Scientist: The target is a DUF5615 domain-containing protein from the DPANN group, and the binder is a nanobody. The chemical problem is a mixed surface. Ile88, Pro89, Ile92, Pro93 and Leu94 offer grease along a helical stretch, with Lys90 and Asp96 adding charge among them. Beside it, a loop carrying Asp111 and Asp112 runs into a strand with Val114 and Ile116. A binder has to cover the grease without stranding the charges.
Target sequence: MPLKFLADENIAKSLVRALRQNGYDVKDIKEEKLIGISDKEVINKAKEQDRIIITHDKDFGNLLNYPLQSHCGVILIRYMNQSPSYIIPKLIPLLDTLKNKVKGSITIVTDDLVRIENLDNPK
Starting nanobody: QVQLQESGGGLVQAGGSLRLSCAASGSISSFLKTGWYRQAPGKQRELVAHSYGPTYTNYADSVKGRFTISRDNAKNTVYLQMNSLKPEDTAVYYCNARRLTEELRFKDYWGQGTQVTVSS

Folding the sequences together gives this model.
Amino acid sequence: MPLKFLADENIAKSLVRALRQNGYDVKDIKEEKLIGISDKEVINKAKEQDRIIITHDKDFGNLLNYPLQSHCGVILIRYMNQSPSYIIPKLIPLLDTLKNKVKGSITIVTDDLVRIENLDNPK
Amino acid sequence: QVQLQESGGGLVQAGGSLRLSCAASGSISSFLKTGWYRQAPGKQRELVAHSYGPTYTNYADSVKGRFTISRDNAKNTVYLQMNSLKPEDTAVYYCNARRLTEELRFKDYWGQGTQVTVSS
Repeated sequence: MPLKFLADENIAKSLVRALRQNGYDVKDIKEEKLIGISDKEVINKAKEQDRIIITHDKDFGNLLNYPLQSHCGVILIRYMNQSPSYIIPKLIPLLDTLKNKVKGSITIVTDDLVRIENLDNPK
Repeated sequence: QVQLQESGGGLVQAGGSLRLSCAASGSISSFLKTGWYRQAPGKQRELVAHSYGPTYTNYADSVKGRFTISRDNAKNTVYLQMNSLKPEDTAVYYCNARRLTEELRFKDYWGQGTQVTVSS
């Protein structure tokens, strides 16, 4: 089964389209007419649908402070250039490389490295 | 531990064609980016073409319509097809690839280069 994502409202439509064109099952907060819902509501919706959150919002990195199993994973995009034309060609091949490592993890993607925090392994 | 080796360079008349090959010592399916750069005497190394995954390619304006980047994962080889060559294409051509290491860092690998000389 392909990875399933929930794109936060700050994720550009063009990135959502590119992910779908590359075989990923993506729901978009903007298409669901859920613009303006709280981060907690986004987390709850993603968990209900078994989806990994994709977002630019660094505050989702604080999910390490929540109980285990409160989410299915988060991909935090932290490139210095946040334009879709920069992100799309770099992120999509990277997701193909990372595969299931992003499930249940907080994955932080930067220009220099990837950081994966596994919430099921608290030490 | 990825080694890249270019081949296919040489001397060709203007208007001719060459195909450059870049053989990798490891699986090229793991590369996030593959590309070709060139450097003419007295000039800085410049991008010719690169490919991110199977879908996204980019070419320098000076080579659009004449050059095509491609790959064959089964042969672990990246190609640059160069058509309608001009004397201004004369340069050393370098293969480049980018991978995510086991330490989750991005790393670039470079070949040694192959000379392309286009005579008028």

Colleague: Both the poses and the shifts in binding discussed here are computed, not measured, so whether any design really binds is unknown. Residues are numbered sequentially along each chain. In the starting model, the binder's Leu32 (CDR1) lies against Pro93 and Leu94. From CDR2, Tyr52 and Tyr56 cover Pro89, and Tyr52 also hydrogen-bonds to Lys90. CDR3 supplies Leu104, Arg105 and Phe106 along the loop and strand.

Scientist: Take CDR3 first: glycine in place of Arg98 and leucine in place of Phe106. Arg98 only grazes the target's Asp111. Phe106 covers Leu94 and the stretch from Asp111 to Val114, and its backbone hydrogen-bonds with Asp112.

Colleague: This variant is predicted to be strongly harmful, so the start remains the working design. The model no longer settles on a reliable placement for either residue. Perhaps leucine, lacking an aromatic ring, fills the Phe106 site less well, but the two substitutions can't be separated.

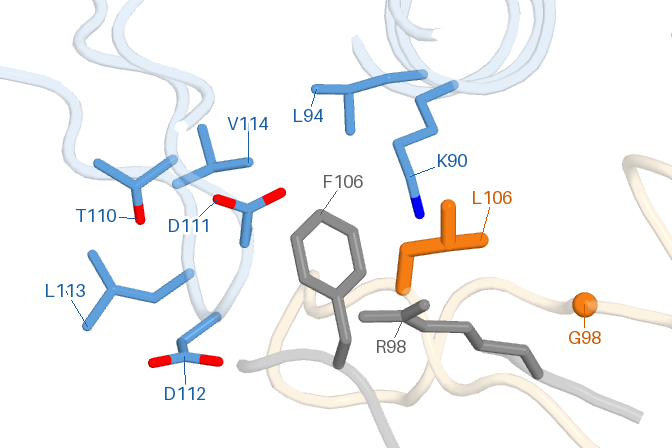
Leucine in place of Phe106 and glycine in place of Arg98, near the target's Leu94, Asp111, Asp112 and Val114; old side chains are gray, new ones orange and target residues blue. Only one of the repeated predictions is pictured each time, with dashes for its possible hydrogen bonds; the text counts only contacts that most of the models share.

Scientist: Next, tyrosine in place of Leu32, arginine in place of Thr55 and asparagine in place of Arg98. Leu32 sits on Pro93 and Leu94, while Thr55 and Arg98 make only slight contact with Asn22 and Asp111.

Colleague: Computed binding goes up, and all three substitutions are carried forward. Tyr32 keeps its greasy contacts and adds a hydrogen bond to the backbone of Lys90. Arg55 hydrogen-bonds to Asn22 and forms a salt bridge with Asp96, a natural pairing of opposite charges that may account for part of the gain. Asn98 has no steady contact.

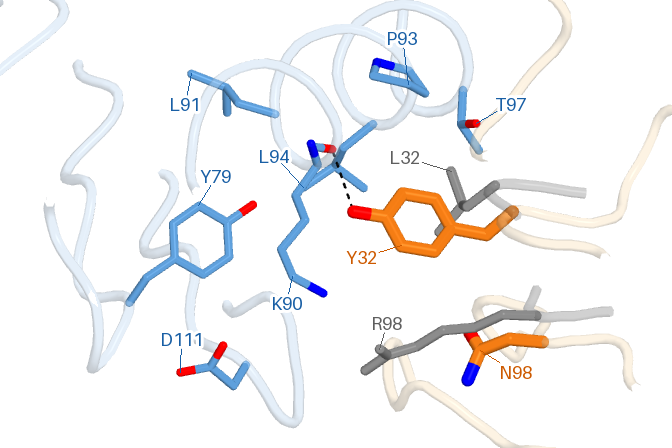
Tyrosine in place of Leu32 and asparagine in place of Arg98, with the target's Lys90, Pro93, Leu94 and Asp111.

Scientist: What about the CDR2 tyrosines, with serine in place of Tyr52 and arginine in place of Tyr56? Tyr52 covers Pro89 and Lys90 and hydrogen-bonds to Lys90. Tyr56 hydrogen-bonds to Asn22 and lies over Ile88, Pro89, Ile92 and Pro93.

Colleague: By the score, the variant is far inferior to the working design, which stays put. Neither new residue gets a dependable position. A likely reason is that two aromatic rings leave a greasy patch at once.

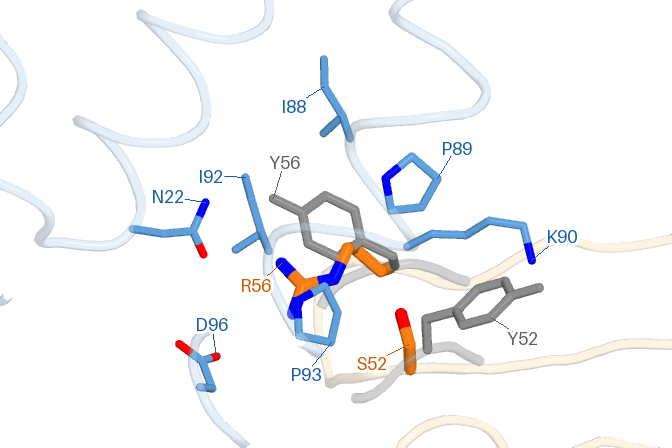
Serine in place of Tyr52 and arginine in place of Tyr56, laid onto the earlier design's pose, with the target's Asn22, Pro89, Lys90 and Pro93.

Scientist: Then phenylalanine in place of Tyr32, serine in place of Tyr52 and leucine in place of Gly53. Tyr32 holds the Lys90 backbone and touches Pro93 and Leu94, Tyr52 does its work at Pro89 and Lys90, and Gly53 just brushes Pro93.

Colleague: Binding is predicted to be badly impaired, and nothing is carried forward. The contacts can't be read with confidence. Phenylalanine lacks the hydroxyl that tyrosine uses for hydrogen bonding and serine lacks a ring, so either loss could contribute.

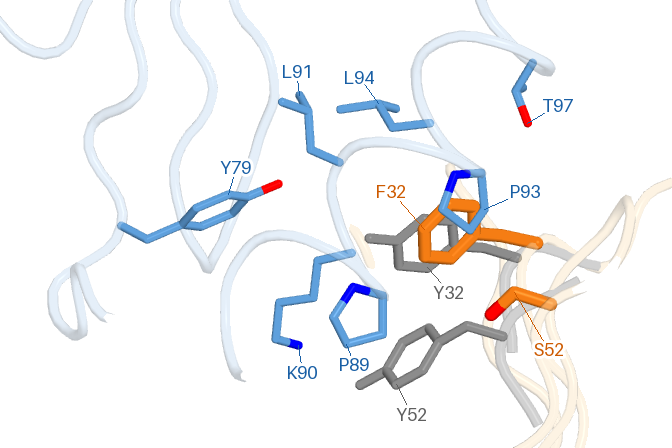
Phenylalanine in place of Tyr32 and serine in place of Tyr52, with the target's Pro89, Lys90, Pro93 and Leu94.

Scientist: Consider isoleucine in place of Tyr32 with lysine in place of Leu100. Tyr32 has the contacts just described, and Leu100, in CDR3, rests on Val114.

Colleague: It is a much poorer predicted binder, and the working design is unchanged. No trustworthy pose emerges. Lysine would put a positive charge beside greasy Val114, a plausible cost, though the change at position 32 may matter too.

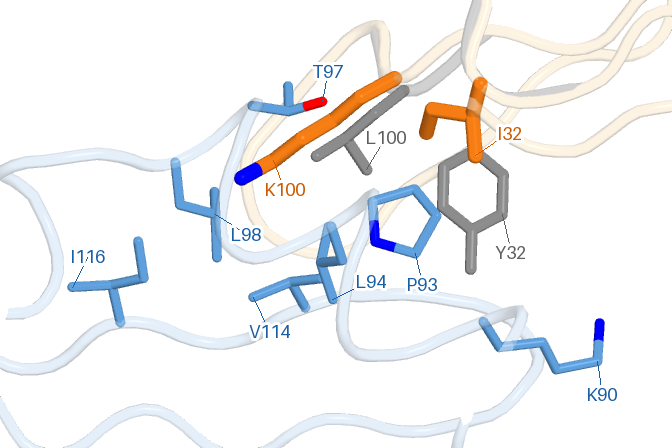
Isoleucine in place of Tyr32 and lysine in place of Leu100, laid onto the earlier design's pose, with the target's Lys90, Pro93, Leu94 and Val114.

Scientist: Now glutamate in place of Tyr32 and threonine in place of Arg105. The arginine lies along Leu113.

Colleague: The score puts this one plainly below the working design, which is kept. Here the contacts are readable: Glu32 hydrogen-bonds to Thr97 but loses Lys90, Pro93 and Leu94, and Thr105 only skims Asp112 and Leu113. Swapping an aromatic ring for a charged side chain probably gives up greasy contact.

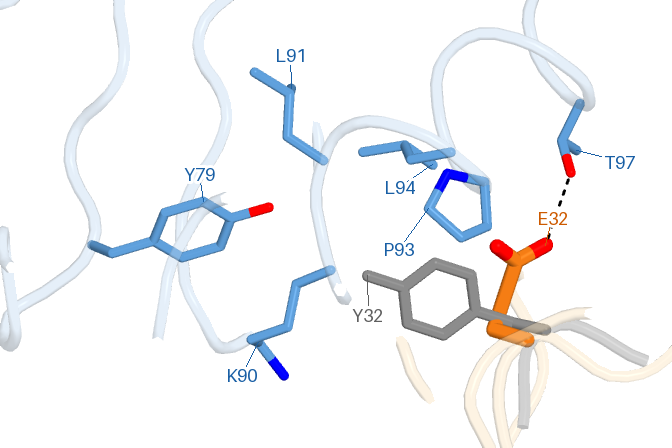
Glutamate in place of Tyr32, with the target's Lys90, Pro93, Leu94 and Thr97.

Scientist: Would threonine in place of Tyr32 fare differently, alongside tryptophan in place of Leu104? Leu104 sits against Val114 and Ile116, and its backbone hydrogen-bonds with Val114.

Colleague: Computed binding goes down sharply, so both are dropped. Neither residue is placed with confidence. Tryptophan is far bulkier than leucine and may not fit the same space, while threonine is smaller and more polar than the tyrosine it replaces.

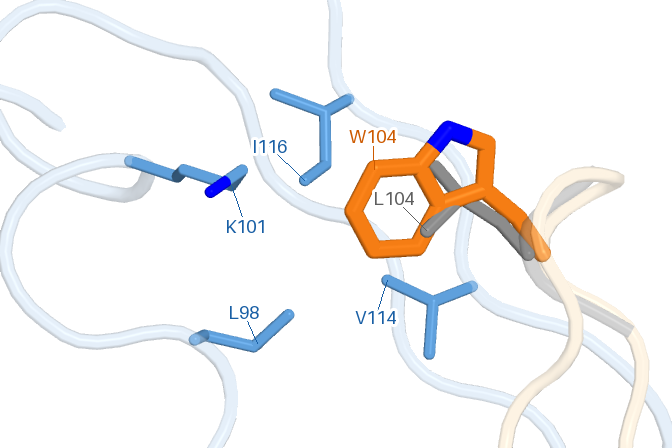
Tryptophan in place of Leu104, with the target's Leu98, Lys101, Val114 and Ile116.

Scientist: Back to the loop: leucine in place of Arg105 and isoleucine in place of Phe106. Arg105 covers Leu113, and Phe106 spans Leu94 and Asp111 to Val114.

Colleague: This pair is predicted to be very harmful, and the working design stands. The modelled interface is no longer reliable. Isoleucine is greasy but not aromatic, which may be the shortfall at 106.

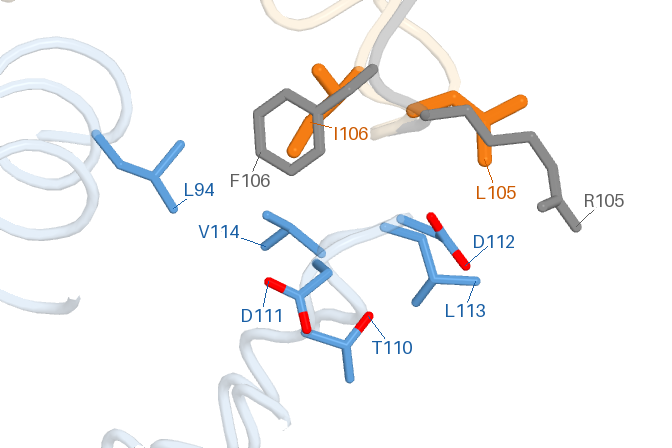
Isoleucine in place of Phe106 and leucine in place of Arg105, with the target's Leu94, Asp111, Asp112 and Leu113.

Scientist: And glycine in place of Tyr56, aspartate in place of Leu104 and phenylalanine in place of Arg105? That touches the Asn22 and Pro89 side, the Val114 and Ile116 contact, and the cover on Leu113.

Colleague: By the score it is inferior by a wide margin, with no dependable pose, and none of it is kept. Glycine has no side chain to replace the tyrosine, and aspartate brings charge to a greasy spot; either could be costly.

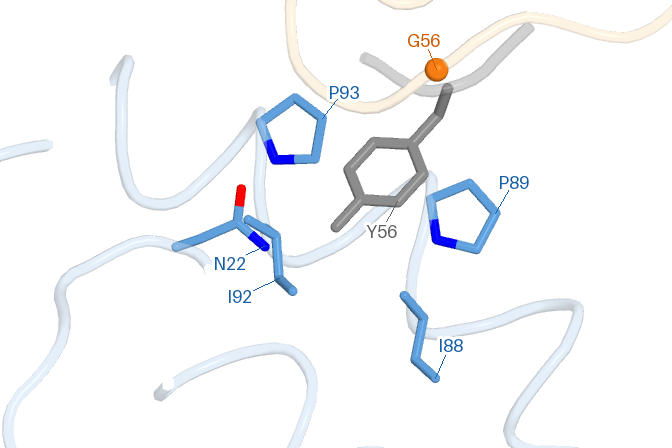
Glycine in place of Tyr56, laid onto the earlier design's pose, with the target's Asn22, Ile88, Pro89 and Pro93.

Scientist: Some gentler swaps: asparagine in place of Leu100, isoleucine in place of Leu104 and tyrosine in place of Phe106. The old residues touch Val114; Val114 and Ile116; and Leu94 with the 111 to 114 stretch.

Colleague: Gentle or not, the variant is predicted to impair binding severely, and the working design remains. The new contacts are unresolved. Asparagine is polar where leucine met valine, one possible cause among three.

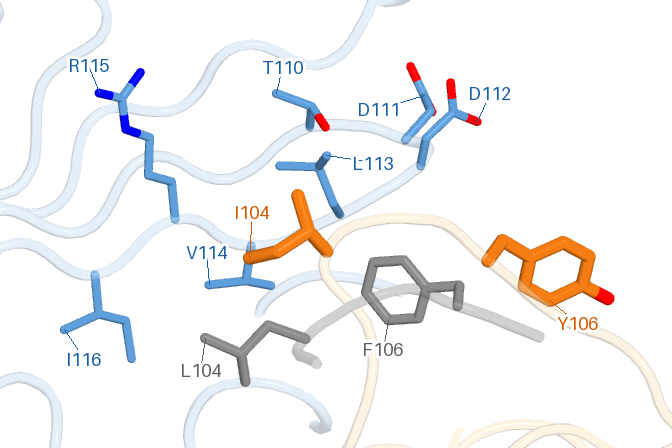
Tyrosine in place of Phe106 and isoleucine in place of Leu104, laid onto the earlier design's pose, with the target's Asp112, Leu113, Val114 and Ile116.

Scientist: Try leucine in place of Tyr32, aspartate in place of Arg55 and methionine in place of Leu104. Arg55 holds Asn22 and Asp96; the other two keep the contacts already described.

Colleague: It is a poorer predicted binder, clearly though not drastically, and is set aside. The pose is uncertain. Aspartate would face Asp96 with like charge in place of a salt bridge, which probably hurts.

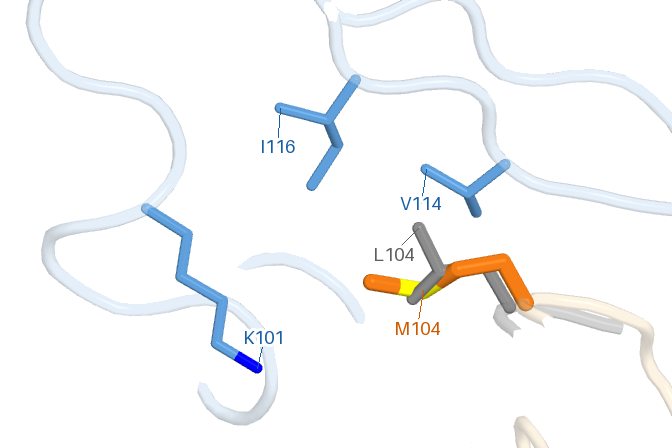
Methionine in place of Leu104, with the target's Lys101, Val114 and Ile116.

Scientist: Valine in place of Tyr56, then, with phenylalanine in place of Leu100. Tyr56 reaches Asn22, Ile88, Pro89, Ile92 and Pro93, and Leu100 meets Val114.

Colleague: Predicted binding drops steeply, and the working design holds. Neither residue is confidently placed. Valine is greasy but has no ring and no hydroxyl for Asn22, so it probably can't do tyrosine's job.

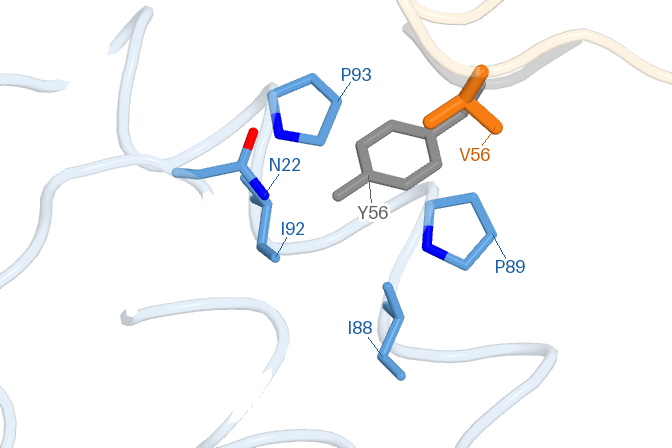
Valine in place of Tyr56, laid onto the earlier design's pose, with the target's Asn22, Ile88, Pro89 and Pro93.

Scientist: How about leucine in place of Tyr32 again, now with aspartate in place of Pro54? Pro54 has no steady contact with the target.

Colleague: This variant is superior by a large margin, and both substitutions are carried forward. The contacts don't explain it. Leu32 keeps Pro93 and Leu94 but gives up Lys90, Asp54 touches nothing steadily, and Tyr56 loses Ile92.

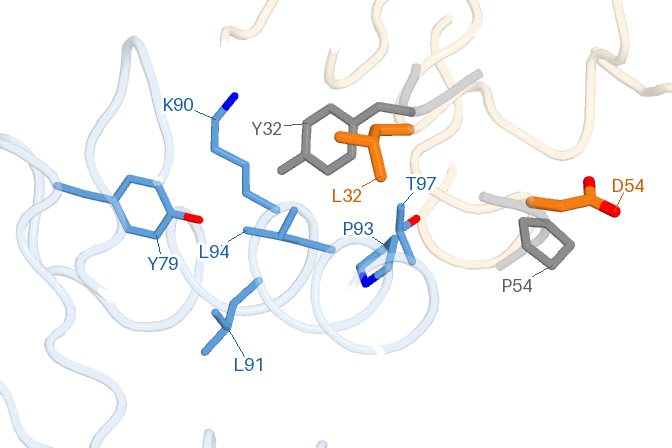
Leucine in place of Tyr32 and aspartate in place of Pro54, with the target's Lys90, Pro93, Leu94 and Thr97.

Scientist: From there, threonine in place of Arg55, arginine in place of Asn98 and valine in place of Phe106. Arg55 still pairs with Asp96 and Asn22, Asn98 has no steady contact, and Phe106 spans the loop.

Colleague: The prediction is strongly unfavorable, so the working design keeps all three residues. No reliable pose is found. Threonine can't form the salt bridge, and valine is much smaller than phenylalanine.

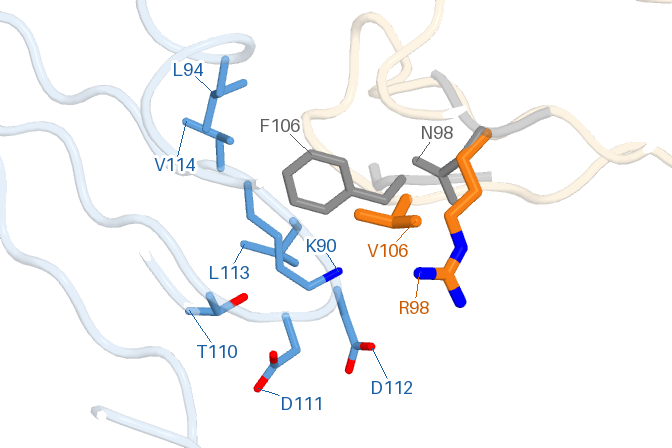
Valine in place of Phe106 and arginine in place of Asn98, laid onto the earlier design's pose, with the target's Leu94, Asp111, Asp112 and Val114.

Scientist: Glutamate in place of Gly53 and serine in place of Tyr56? Gly53 grazes Pro93, and Tyr56 now touches Asn22, Ile88 and Pro89.

Colleague: Computed binding falls heavily, and neither is kept. The model can't place them with confidence. Serine is small and polar, so it likely leaves the greasy surface poorly covered.

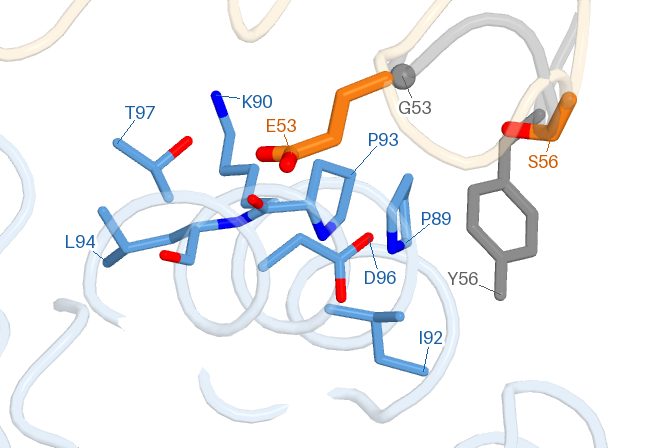
Serine in place of Tyr56 and glutamate in place of Gly53, laid onto the earlier design's pose, with the target's Pro89, Ile92, Pro93 and Asp96.

Scientist: And histidine in place of Tyr52, glutamate in place of Tyr56 and valine in place of Leu100? These meet Pro89 and Lys90; Asn22, Ile88 and Pro89; and Val114.

Colleague: It is a far poorer predicted binder, again without a dependable pose, and the working design is unchanged. Glutamate sets a charge against Ile88 and Pro89, a probable penalty.

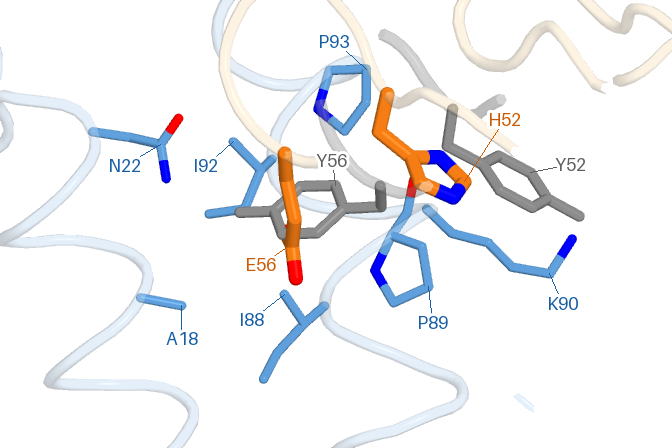
Glutamate in place of Tyr56 and histidine in place of Tyr52, with the target's Asn22, Ile88, Pro89 and Lys90.

Scientist: Which design is best overall?

Colleague: The one with Leu32 and Asp54, which also carries Arg55 and Asn98. It is predicted to be far better than the start, though its modelled interface earns only moderate confidence.
Final design: QVQLQESGGGLVQAGGSLRLSCAASGSISSFLKTGWYRQAPGKQRELVAHSYGDRYTNYADSVKGRFTISRDNAKNTVYLQMNSLKPEDTAVYYCNANRLTEELRFKDYWGQGTQVTVSS

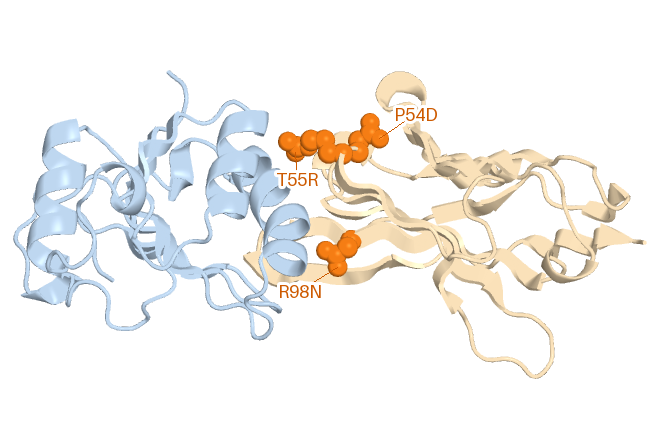
The whole final complex, with the target pale blue, the binder pale orange and the side chains that differ from the start as orange spheres.

Scientist: So what does this target want from a binder?

Colleague: The predictions favor tyrosines at 52 and 56, aromatic rings with a polar group, over Pro89 and its neighbors. Every variant that replaces either one scores far worse. They favor phenylalanine at 106, where leucine, isoleucine, valine and even tyrosine all appear in failing variants, and leucine at 100 and 104 against Val114 and Ile116. Arginine suits 55, facing Asp96, and 105, along Leu113.

Scientist: And the less certain positions?

Colleague: Position 32 seems to want a side chain that covers Pro93 and Leu94. Leucine is in the best design but also in a losing variant, so its partners matter. Aspartate at 54 and asparagine at 98 came with gains that their contacts don't explain, and glycine at 53 is best left alone. What to avoid is charge against the greasy patches, acid facing Asp96, and loss of the aromatic rings. Since every variant combined substitutions, each of these lessons is a leaning, not a proven single effect.